User: The target is a CHAP domain-containing protein from Pseudomonadota: MVNVDEFADELRANAGKISQRQCATYVRKALAAGGANTDAHPAEAKNYGSLLARNGYSIVPIDEPERFIPKKGDIVVFQPAKGGNKAGHIQGYDGKNWVSDFVQTGFWPGPVYRRERPSYVVYRP

The starting nanobody is: QVQLVESGGGLVQAGDSLRLSCAASGRTSSDDNIGWFRQALGKEREFVAVILGFEDLPYYTDSVKGRFTISRDNAKNTVYLQMNSLKPEDTAVYYCARAPPGGGFVSKNRKKYDYWGQGTQVTVSS

This is the structural model for those sequences.
């Protein structure tokens, strides 16, 4: 079972001011700090669903991100947006902000994702 | 335009298994989310399961977890619902439905699905 406080603390402590295109690495290290088994992890963020599932995360069904109330430790896995990183995106909720390799201003990691609204799945430990 | 055709329904006894198929044709995409809903006599259509397009991730309503398995064969444009340990309470018309990719994962809300099959009857006797 993942320790959400340790996950969130590690995630926030390492986040930069802007995207470095390393969201998967940063979230994975935070997962490991929380006690997740990250062996044989996928290379790309968009494929992290299976790693989360084997670490006991459950899918949280949502219809509208604007009305979604996250809990500390929630993780979102995005498929690629047109014009964005082909690896997709992954982010965790630290209790206050969505965080990846940077502290995000909202649910969408940036204007490309907000405009294109690619598929995503929310996971909860 | 998308067409969905369910098959595999029938009359079985409690404890039996059935496999439903949902064959998709028309302007389909492997990224489409395909769900199963069911409607028992006198009740509203309810969510059963969905398989998400990109990673084939399944999600199930609580009453069928561990008994039903949803899977996809993209080469055949077909989604399957394997129903094991059937109970009389599973008796219903089963519908498959498509939601396009984009936005959040396809919810349990039937209004998010834009194409529906005609349904296949599953009857589980005691």
């Amino acid at each position: 079972m993942v320790n959400v406080d340790e996950f969130a603390d590690e995630l926030r402590a390492n986040a930069g001011k802007i995207s470095q295109r390393q969201c998967a690495t940063y979230v994975r290290k935070a997962l490991a700090a929380g006690g997740a088994n990250t062996d044989a992890h996928p290379a790309e963020a968009k494929n992290y669903g299976s790693l989360l599932a084997r670490n006991g995360y459950s899918i949280v069904p949502i219809d509208e991100p604007e009305r979604f109330i996250p809990k500390k430790g929630d993780i979102v896995v995005f498929q690629p947006a047109k014009g964005g990183n082909k690896a997709g995106h992954i982010q965790g909720y630290d209790g206050k902000n969505w965080v990846s390799d940077f502290v995000q201003t909202g649910f969408w990691p940036g204007p490309v994702y907000r405009r294109e609204r690619p598929s995503y799945v929310v996971y909860r430990p | 335009q998308v067409q969905l055709v369910e098959s595999g329904g029938g009359l079985v006894q409690a404890g039996d298994s059935l496999r439903l198929s949902c064959a998709a044709s028309g302007r389909t995409s492997s990224d489409d989310n395909i769900g199963w809903f069911r409607q028992a006599l006198g009740k509203e259509r309810e969510f059963v399961a969905v398989i998400l397009g990109f990673e084939d991730l399944p999600y199930y309503t609580d009453s069928v977890k561990g008994r039903f398995t949803i899977s996809r064969d993209n080469a055949k444009n077909t989604v399957y619902l394997q129903m094991n340990s059937l109970k009389p309470e599973d008796t219903a018309v089963y519908y498959c439905a498509r939601a396009p990719p984009g936005g959040g994962f396809v919810s349990k809300n039937r209004k998010k699905y834009d194409y529906w099959g005609q349904g296949t009857q599953v009857t589980v006797s005691s």

How does it sit?

Expert: It has no reliably predicted position on the target. Every verdict on binding here comes from computed structures rather than experiments. Numbering runs sequentially along each chain, not by an antibody scheme, and all mutations are in the nanobody.

User: Round one changes CDR3 lysine 108 to threonine, with no established contacts to go on. What happens?

Expert: The modelled interface improves, making this the working design. Thr108 rests against target Pro61, where a short, branched side chain may fit more easily than a long, charged one.

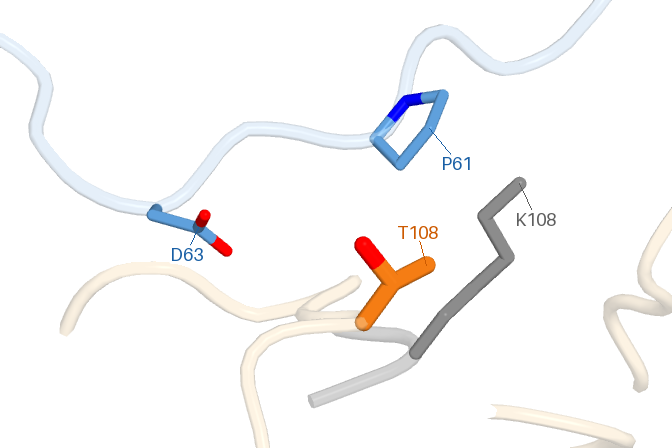
Lysine 108 to threonine near target Pro61 and Asp63, with the old side chain gray, the new orange and target residues blue. Each close-up shows one of several predicted models, with close polar atoms joined by dashes; some don't hold up in repeat predictions, and the text doesn't count them.

User: Next come leucine 52 to phenylalanine in CDR2, and glycine 102 to aspartate, glycine 103 to proline and phenylalanine 105 to leucine in CDR3. Leu52 grazes target Val121, the glycine backbones hydrogen-bond to target Ser119 and Arg117, and Phe105 lies against target Tyr120.

Expert: Predicted binding is far weaker, with no dependable pose. Replacing two flexible glycines may distort the loop, though no single mutation can be blamed.

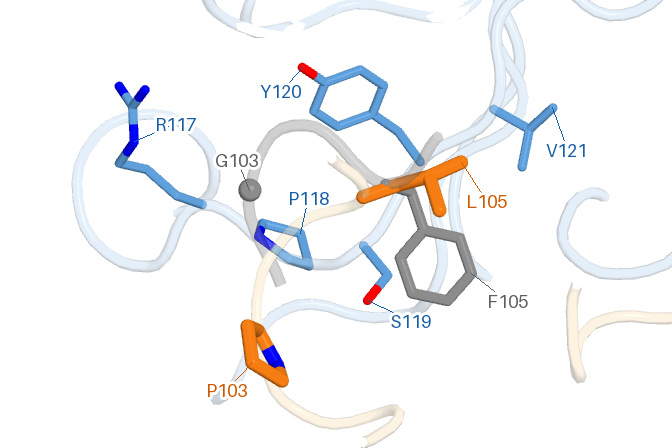
Phenylalanine 105 to leucine and glycine 103 to proline beside target Arg117 through Val121.

User: What about glycine 104 to asparagine with phenylalanine 105 to glycine? Both touch target Tyr120, the glycine only faintly.

Expert: This pair is predicted to bind more tightly and is carried forward. Asn104 brushes target Asp63, Ser119 and Tyr120. The Gly105 backbone hydrogen-bonds to target Tyr120, and nanobody Asn109 gains a hydrogen bond to target Asp63, suggesting the loop settles closer.

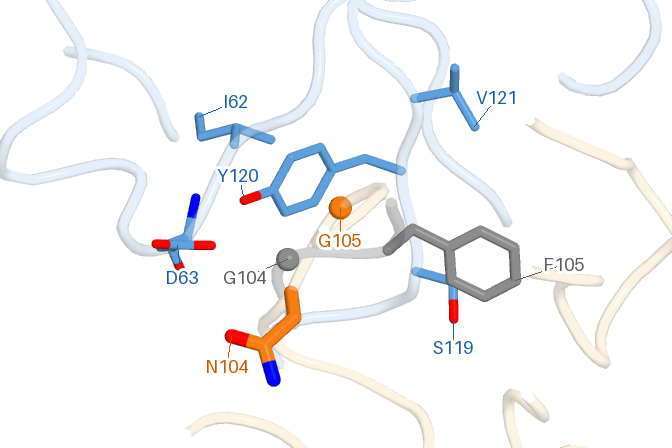
Phenylalanine 105 to glycine and glycine 104 to asparagine near target Asp63 and Tyr120.

User: Now take phenylalanine 54 to valine, glycine 102 to asparagine, asparagine 104 to isoleucine and glycine 105 to aspartate. Phe54 packs against target Gln79, Ser119 and Val121, Gly102 skims target Arg117 through Ser119, and 104 and 105 sit as just described.

Expert: The modelled interface deteriorates sharply, leaving no trustworthy placement. One possibility is that Asp105 brings negative charge too near target Asp63.

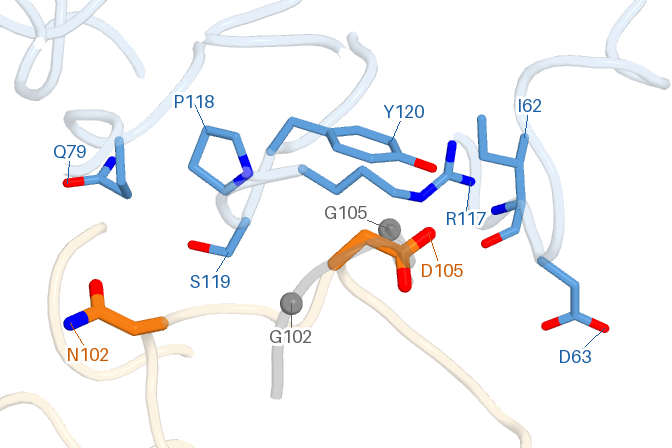
Glycine 105 to aspartate and glycine 102 to asparagine near target Asp63, Arg117 and Tyr120.

User: And glycine 103 to arginine with asparagine 104 to glycine? Gly103 shares a backbone hydrogen bond with target Arg117, while Asn104 makes only light contacts.

Expert: That design is predicted to bind more weakly. Arg103 finds no lasting partner, and Gly104 merely grazes target Pro118 through Tyr120. Losing the backbone bond without compensation may explain it.

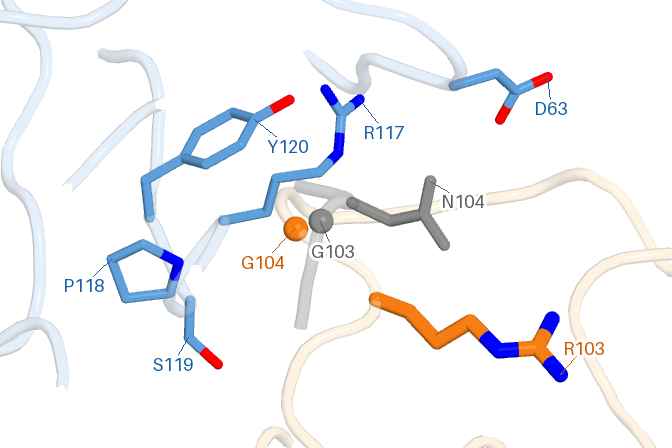
Glycine 103 to arginine and asparagine 104 to glycine beside target Arg117 through Tyr120.

User: Consider glutamate 55 to leucine, leucine 57 to isoleucine, tyrosine 59 to arginine and lysine 112 to glycine. Glu55 brushes target Lys46, Asn47 and Gln79. Leu57 covers target Ile59 and Val121, and Tyr59 covers target Ile59 and Pro61. Lys112 touches target Asp63 and salt-bridges target Glu64.

Expert: Modelled binding weakens greatly, and the pose becomes uncertain. Putting a charge on a hydrophobic patch while removing a salt bridge could both cost.

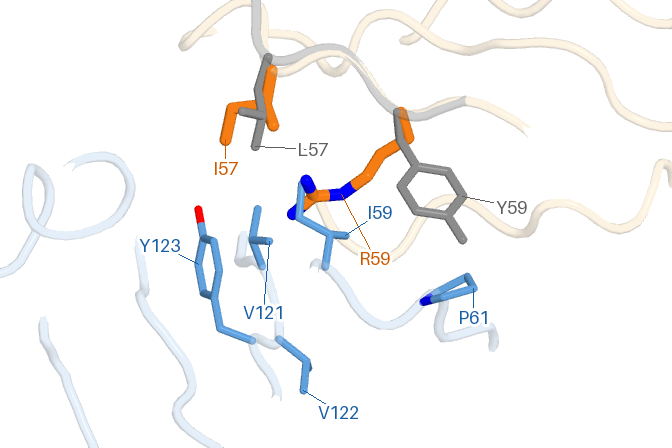
Leucine 57 to isoleucine and tyrosine 59 to arginine, overlaid on the earlier pose near target Ile59, Pro61 and Val121.

User: How about glutamate 55 to serine and threonine 108 to tyrosine? Glu55 is only loosely engaged, and Thr108 sits on target Pro61.

Expert: The result is much weaker predicted binding, without a settled orientation. A tyrosine ring may be too bulky beside that proline, although the serine could contribute.

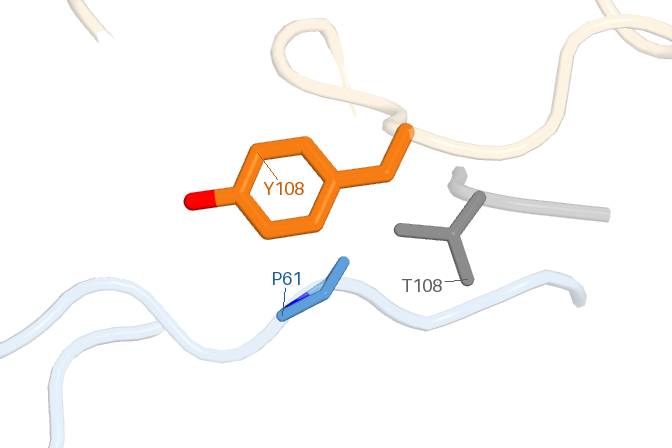
Threonine 108 to tyrosine at target Pro61.

User: Then there are phenylalanine 54 to tyrosine, glycine 105 to tyrosine, serine 107 to isoleucine and asparagine 109 to tyrosine. Phe54 and Gly105 have their earlier contacts, and Ser107 and Asn109 both hydrogen-bond to target Asp63.

Expert: The modelled interface deteriorates badly, and no convincing pose remains. Replacing both small polar partners of that aspartate with bulky residues is a plausible cause.

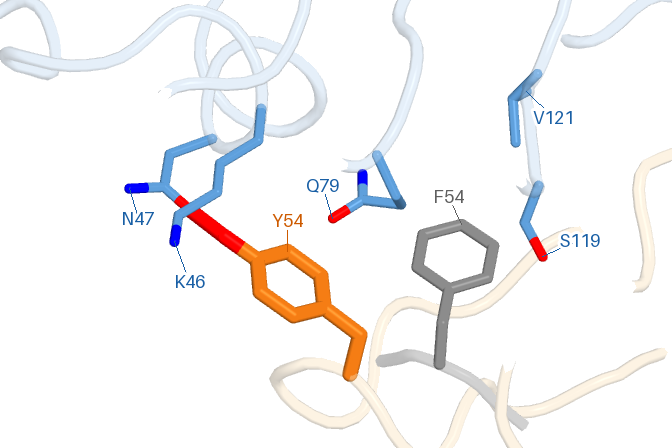
Phenylalanine 54 to tyrosine near target Gln79, Ser119 and Val121.

User: Suppose we combine tyrosine 59 to aspartate, threonine 108 to valine and asparagine 109 to tyrosine. The first two contact target Pro61, and the third bonds to target Asp63.

Expert: It is predicted to bind far more weakly, with its position unresolved. Aspartate probably replaces aromatic packing poorly, and the hydrogen bond from 109 is also at risk.

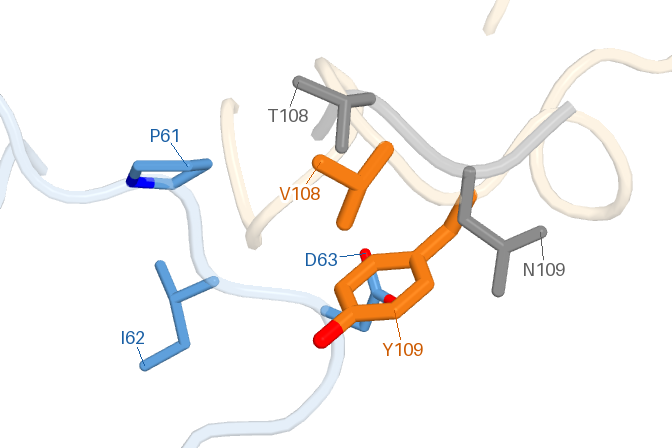
Asparagine 109 to tyrosine and threonine 108 to valine, overlaid on the earlier pose at target Pro61 through Asp63.

User: What of tyrosine 59 to valine with threonine 108 to valine, both again at target Pro61?

Expert: Predicted binding drops steeply, and no clear pose emerges. Hydrophobicity alone seems insufficient: the ring's reach or the threonine's hydroxyl may matter.

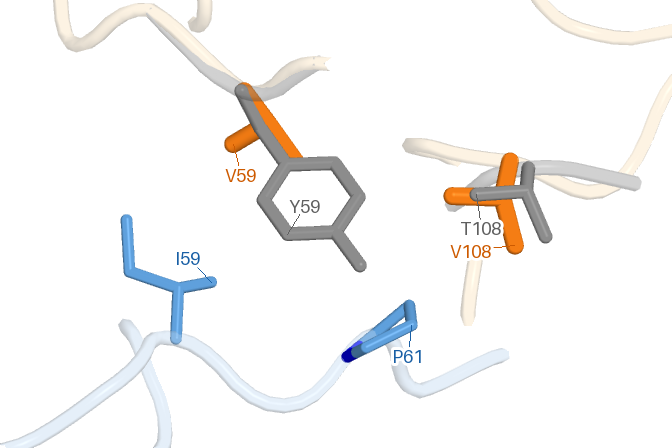
Tyrosine 59 to valine and threonine 108 to valine, overlaid on the earlier pose by target Ile59 and Pro61.

User: Another round has phenylalanine 54 to serine, asparagine 104 to glycine and glycine 105 to leucine. Phe54 packs around target Gln79, and the others meet target Tyr120.

Expert: The modelled interface deteriorates severely, with no credible placement. Serine presumably gives up much of Phe54's packing, but the loop mutations may share responsibility.

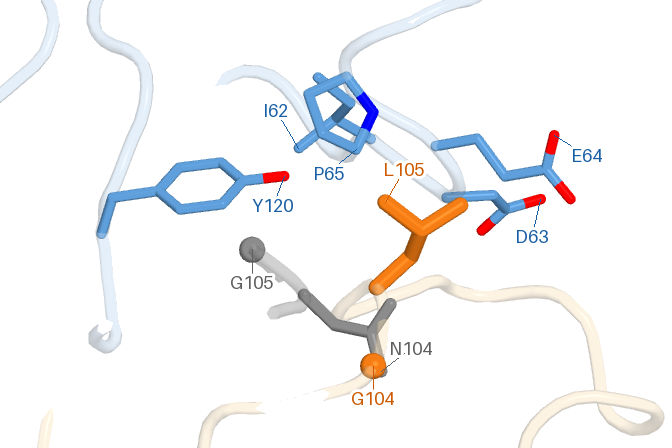
Glycine 105 to leucine and asparagine 104 to glycine, overlaid on the earlier pose near target Ile62, Pro65 and Tyr120.

User: Now leucine 52 to valine, proline 100 to asparagine, asparagine 109 to lysine and lysine 112 to tyrosine. Leu52 grazes target Val121, Pro100 has no stable contact, and Asn109 and Lys112 engage target Asp63, with Lys112 also bridging to target Glu64.

Expert: Tighter binding is predicted, so this becomes the working design. Lys109 salt-bridges target Asp63, perhaps offsetting the lost bridge, and Tyr112 packs there too. Val52 brushes target Ile59 and Val121, while Asn100 stays unengaged. Nanobody Glu55 gains contacts with target Gly49 and Ser50, though Leu57 and Val106 lose some packing.

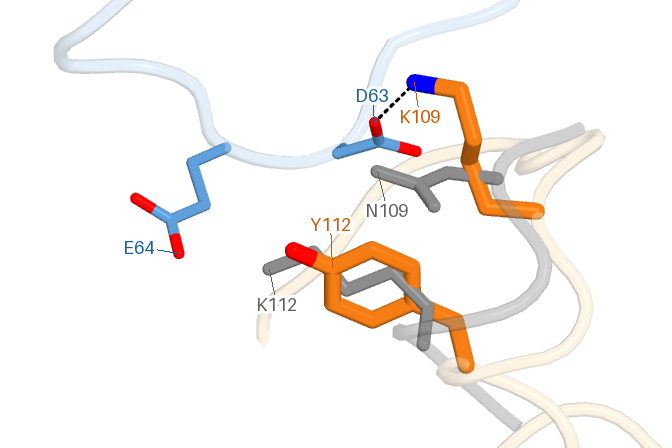
Lysine 112 to tyrosine and asparagine 109 to lysine at target Asp63 and Glu64.

User: What follows from phenylalanine 54 to isoleucine, glutamate 55 to proline and proline 101 to arginine? Phe54 touches target Gln79, Glu55 packs on target Asn47 and Gly49 and hydrogen-bonds to target Ser50, and Pro101 lacks a regular partner.

Expert: The modelled interface improves, and all three stay. Ile54 keeps target Gln79, Pro55 keeps target Gly49, and Arg101 makes no steady contact. Nanobody Val52 now packs against target Ile59, while Leu57 leaves target Tyr123. With hydrogen bonds lost, the contacts don't readily explain the gain.

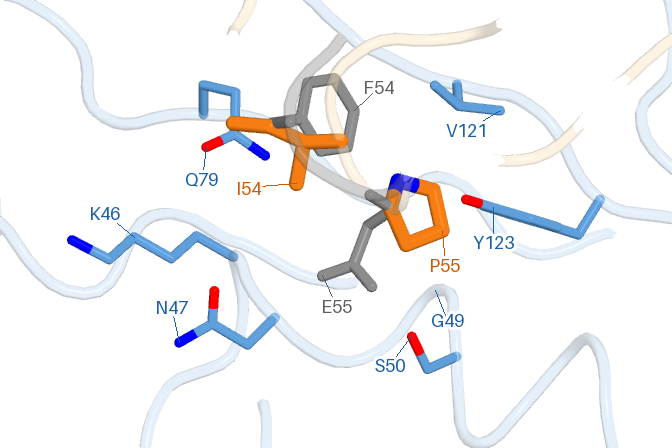
Glutamate 55 to proline and phenylalanine 54 to isoleucine near target Gly49, Ser50 and Gln79.

User: Take aspartate 56 to asparagine, alanine 99 to leucine, glycine 103 to valine and glycine 105 to tyrosine. Only the glycines hold the target, bonding through their backbones to its Arg117 and Tyr120.

Expert: This set is predicted to bind more tightly and is adopted. Tyr105 packs among target Ile62, Pro65 and Tyr120, while the other three make no lasting contact. Nanobody Asn104 now bonds to the backbone of target Arg117 and packs on target Tyr120, and Ser107 bonds to the backbone of target Ile62. The ring probably fills a hydrophobic niche, so its earlier poor showing may reflect the accompanying mutations.

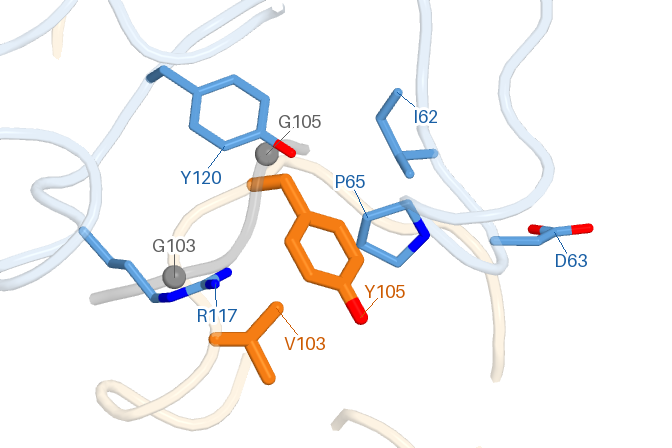
Glycine 105 to tyrosine and glycine 103 to valine near target Ile62, Pro65, Arg117 and Tyr120.

User: And proline 58 to aspartate with valine 106 to proline? Pro58 skims target Ile59. Val106 packs against target Ile59 and Val121 and shares a backbone hydrogen bond with target Ile62.

Expert: The modelled interface deteriorates. Both positions retain their contacts, and nanobody Leu57 and Tyr112 gain packing, but Asn104 stops packing on target Tyr120. A subtle loop distortion is possible, though the cause is unclear.

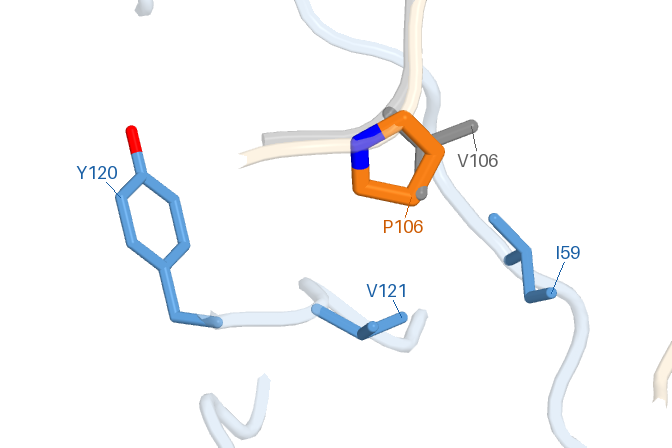
Valine 106 to proline beside target Ile59, Tyr120 and Val121.

User: What about valine 52 to leucine, isoleucine 54 to phenylalanine, asparagine 104 to glycine and threonine 108 to lysine? Respectively, they contact the target at Ile59, at Gln79, at Arg117 and Tyr120, and at Pro61.

Expert: These reversions are predicted to bind more weakly. Leu52 adds target Val121, Phe54 shifts to target Asn47, and Lys108 still reaches target Pro61. Gly104 keeps only a backbone bond with target Tyr120, and nanobody Val106 loses target Val121. The missing asparagine side chain may account for part of the decline.

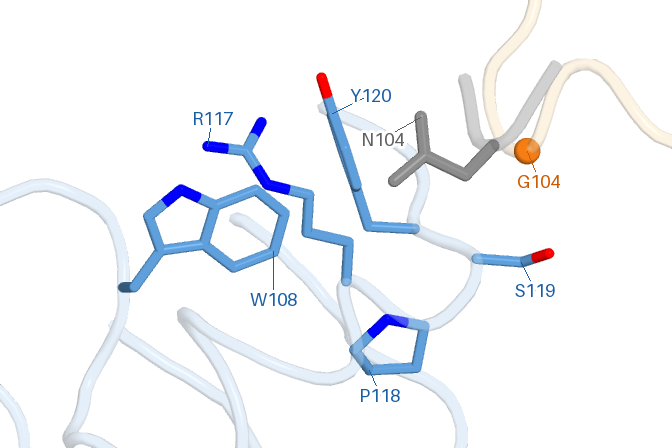
Asparagine 104 to glycine near target Arg117 and Tyr120.

User: How does serine 107 to leucine fare? The serine hydrogen-bonds to the backbone of target Ile62.

Expert: Alone, it is predicted to bind far more weakly. Leu107 only grazes target Ile59. Nanobody Tyr105 and Val106 lose hold of target Ile62, and Val106 also leaves target Ile59. The small hydroxyl side chain apparently anchors its neighbors, which leucine cannot do.

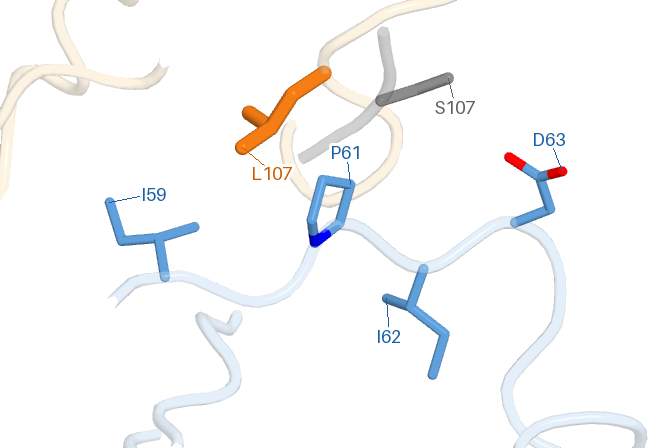
Serine 107 to leucine near target Ile59, Pro61, Ile62 and Asp63.

User: Which design is best overall?

Expert: The working design from round fourteen, with a confident pose and far tighter predicted binding than the start: QVQLVESGGGLVQAGDSLRLSCAASGRTSSDDNIGWFRQALGKEREFVAVIVGIPNLPYYTDSVKGRFTISRDNAKNTVYLQMNSLKPEDTAVYYCARLNRGVNYVSTKRKYYDYWGQGTQVTVSS

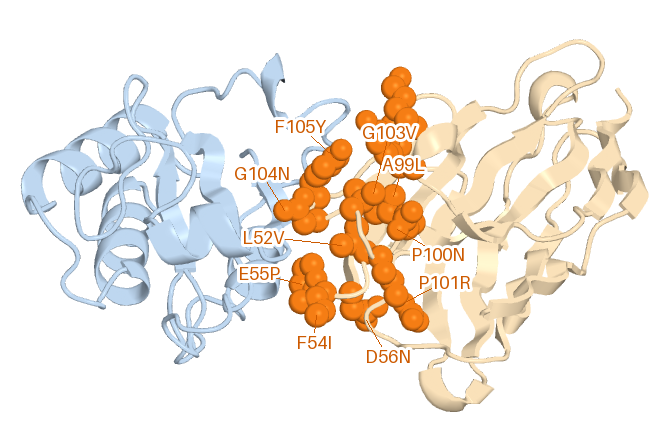
The final complex, with the target pale blue, the nanobody pale orange and side chains that differ from the start as orange spheres.

User: So what does this target want?

Expert: The predictions favor a CDR3 lying along the target's Ile59 to Pro65 stretch and its Tyr120 and Val121 strand. Asn104 supplies hydrogen bonds, Tyr105 aromatic packing, and Val106 hydrophobic contact plus a backbone bond. Small, polar Ser107 holds target Ile62, compact Thr108 meets target Pro61, and positive Lys109 joins Tyr112 at target Asp63. In CDR2, nonpolar Val52, Ile54, Pro55 and Leu57 cover target Ile59, Gln79, Gly49 and Ala53 respectively, with aromatic Tyr59 on target Pro61.

The clearest thing to avoid is a bulky hydrophobic residue at nanobody position 107. The predictions also disfavor replacing Tyr59, returning 104 to glycine, or putting tyrosine at 108 or 109, though that evidence comes only from combined mutations.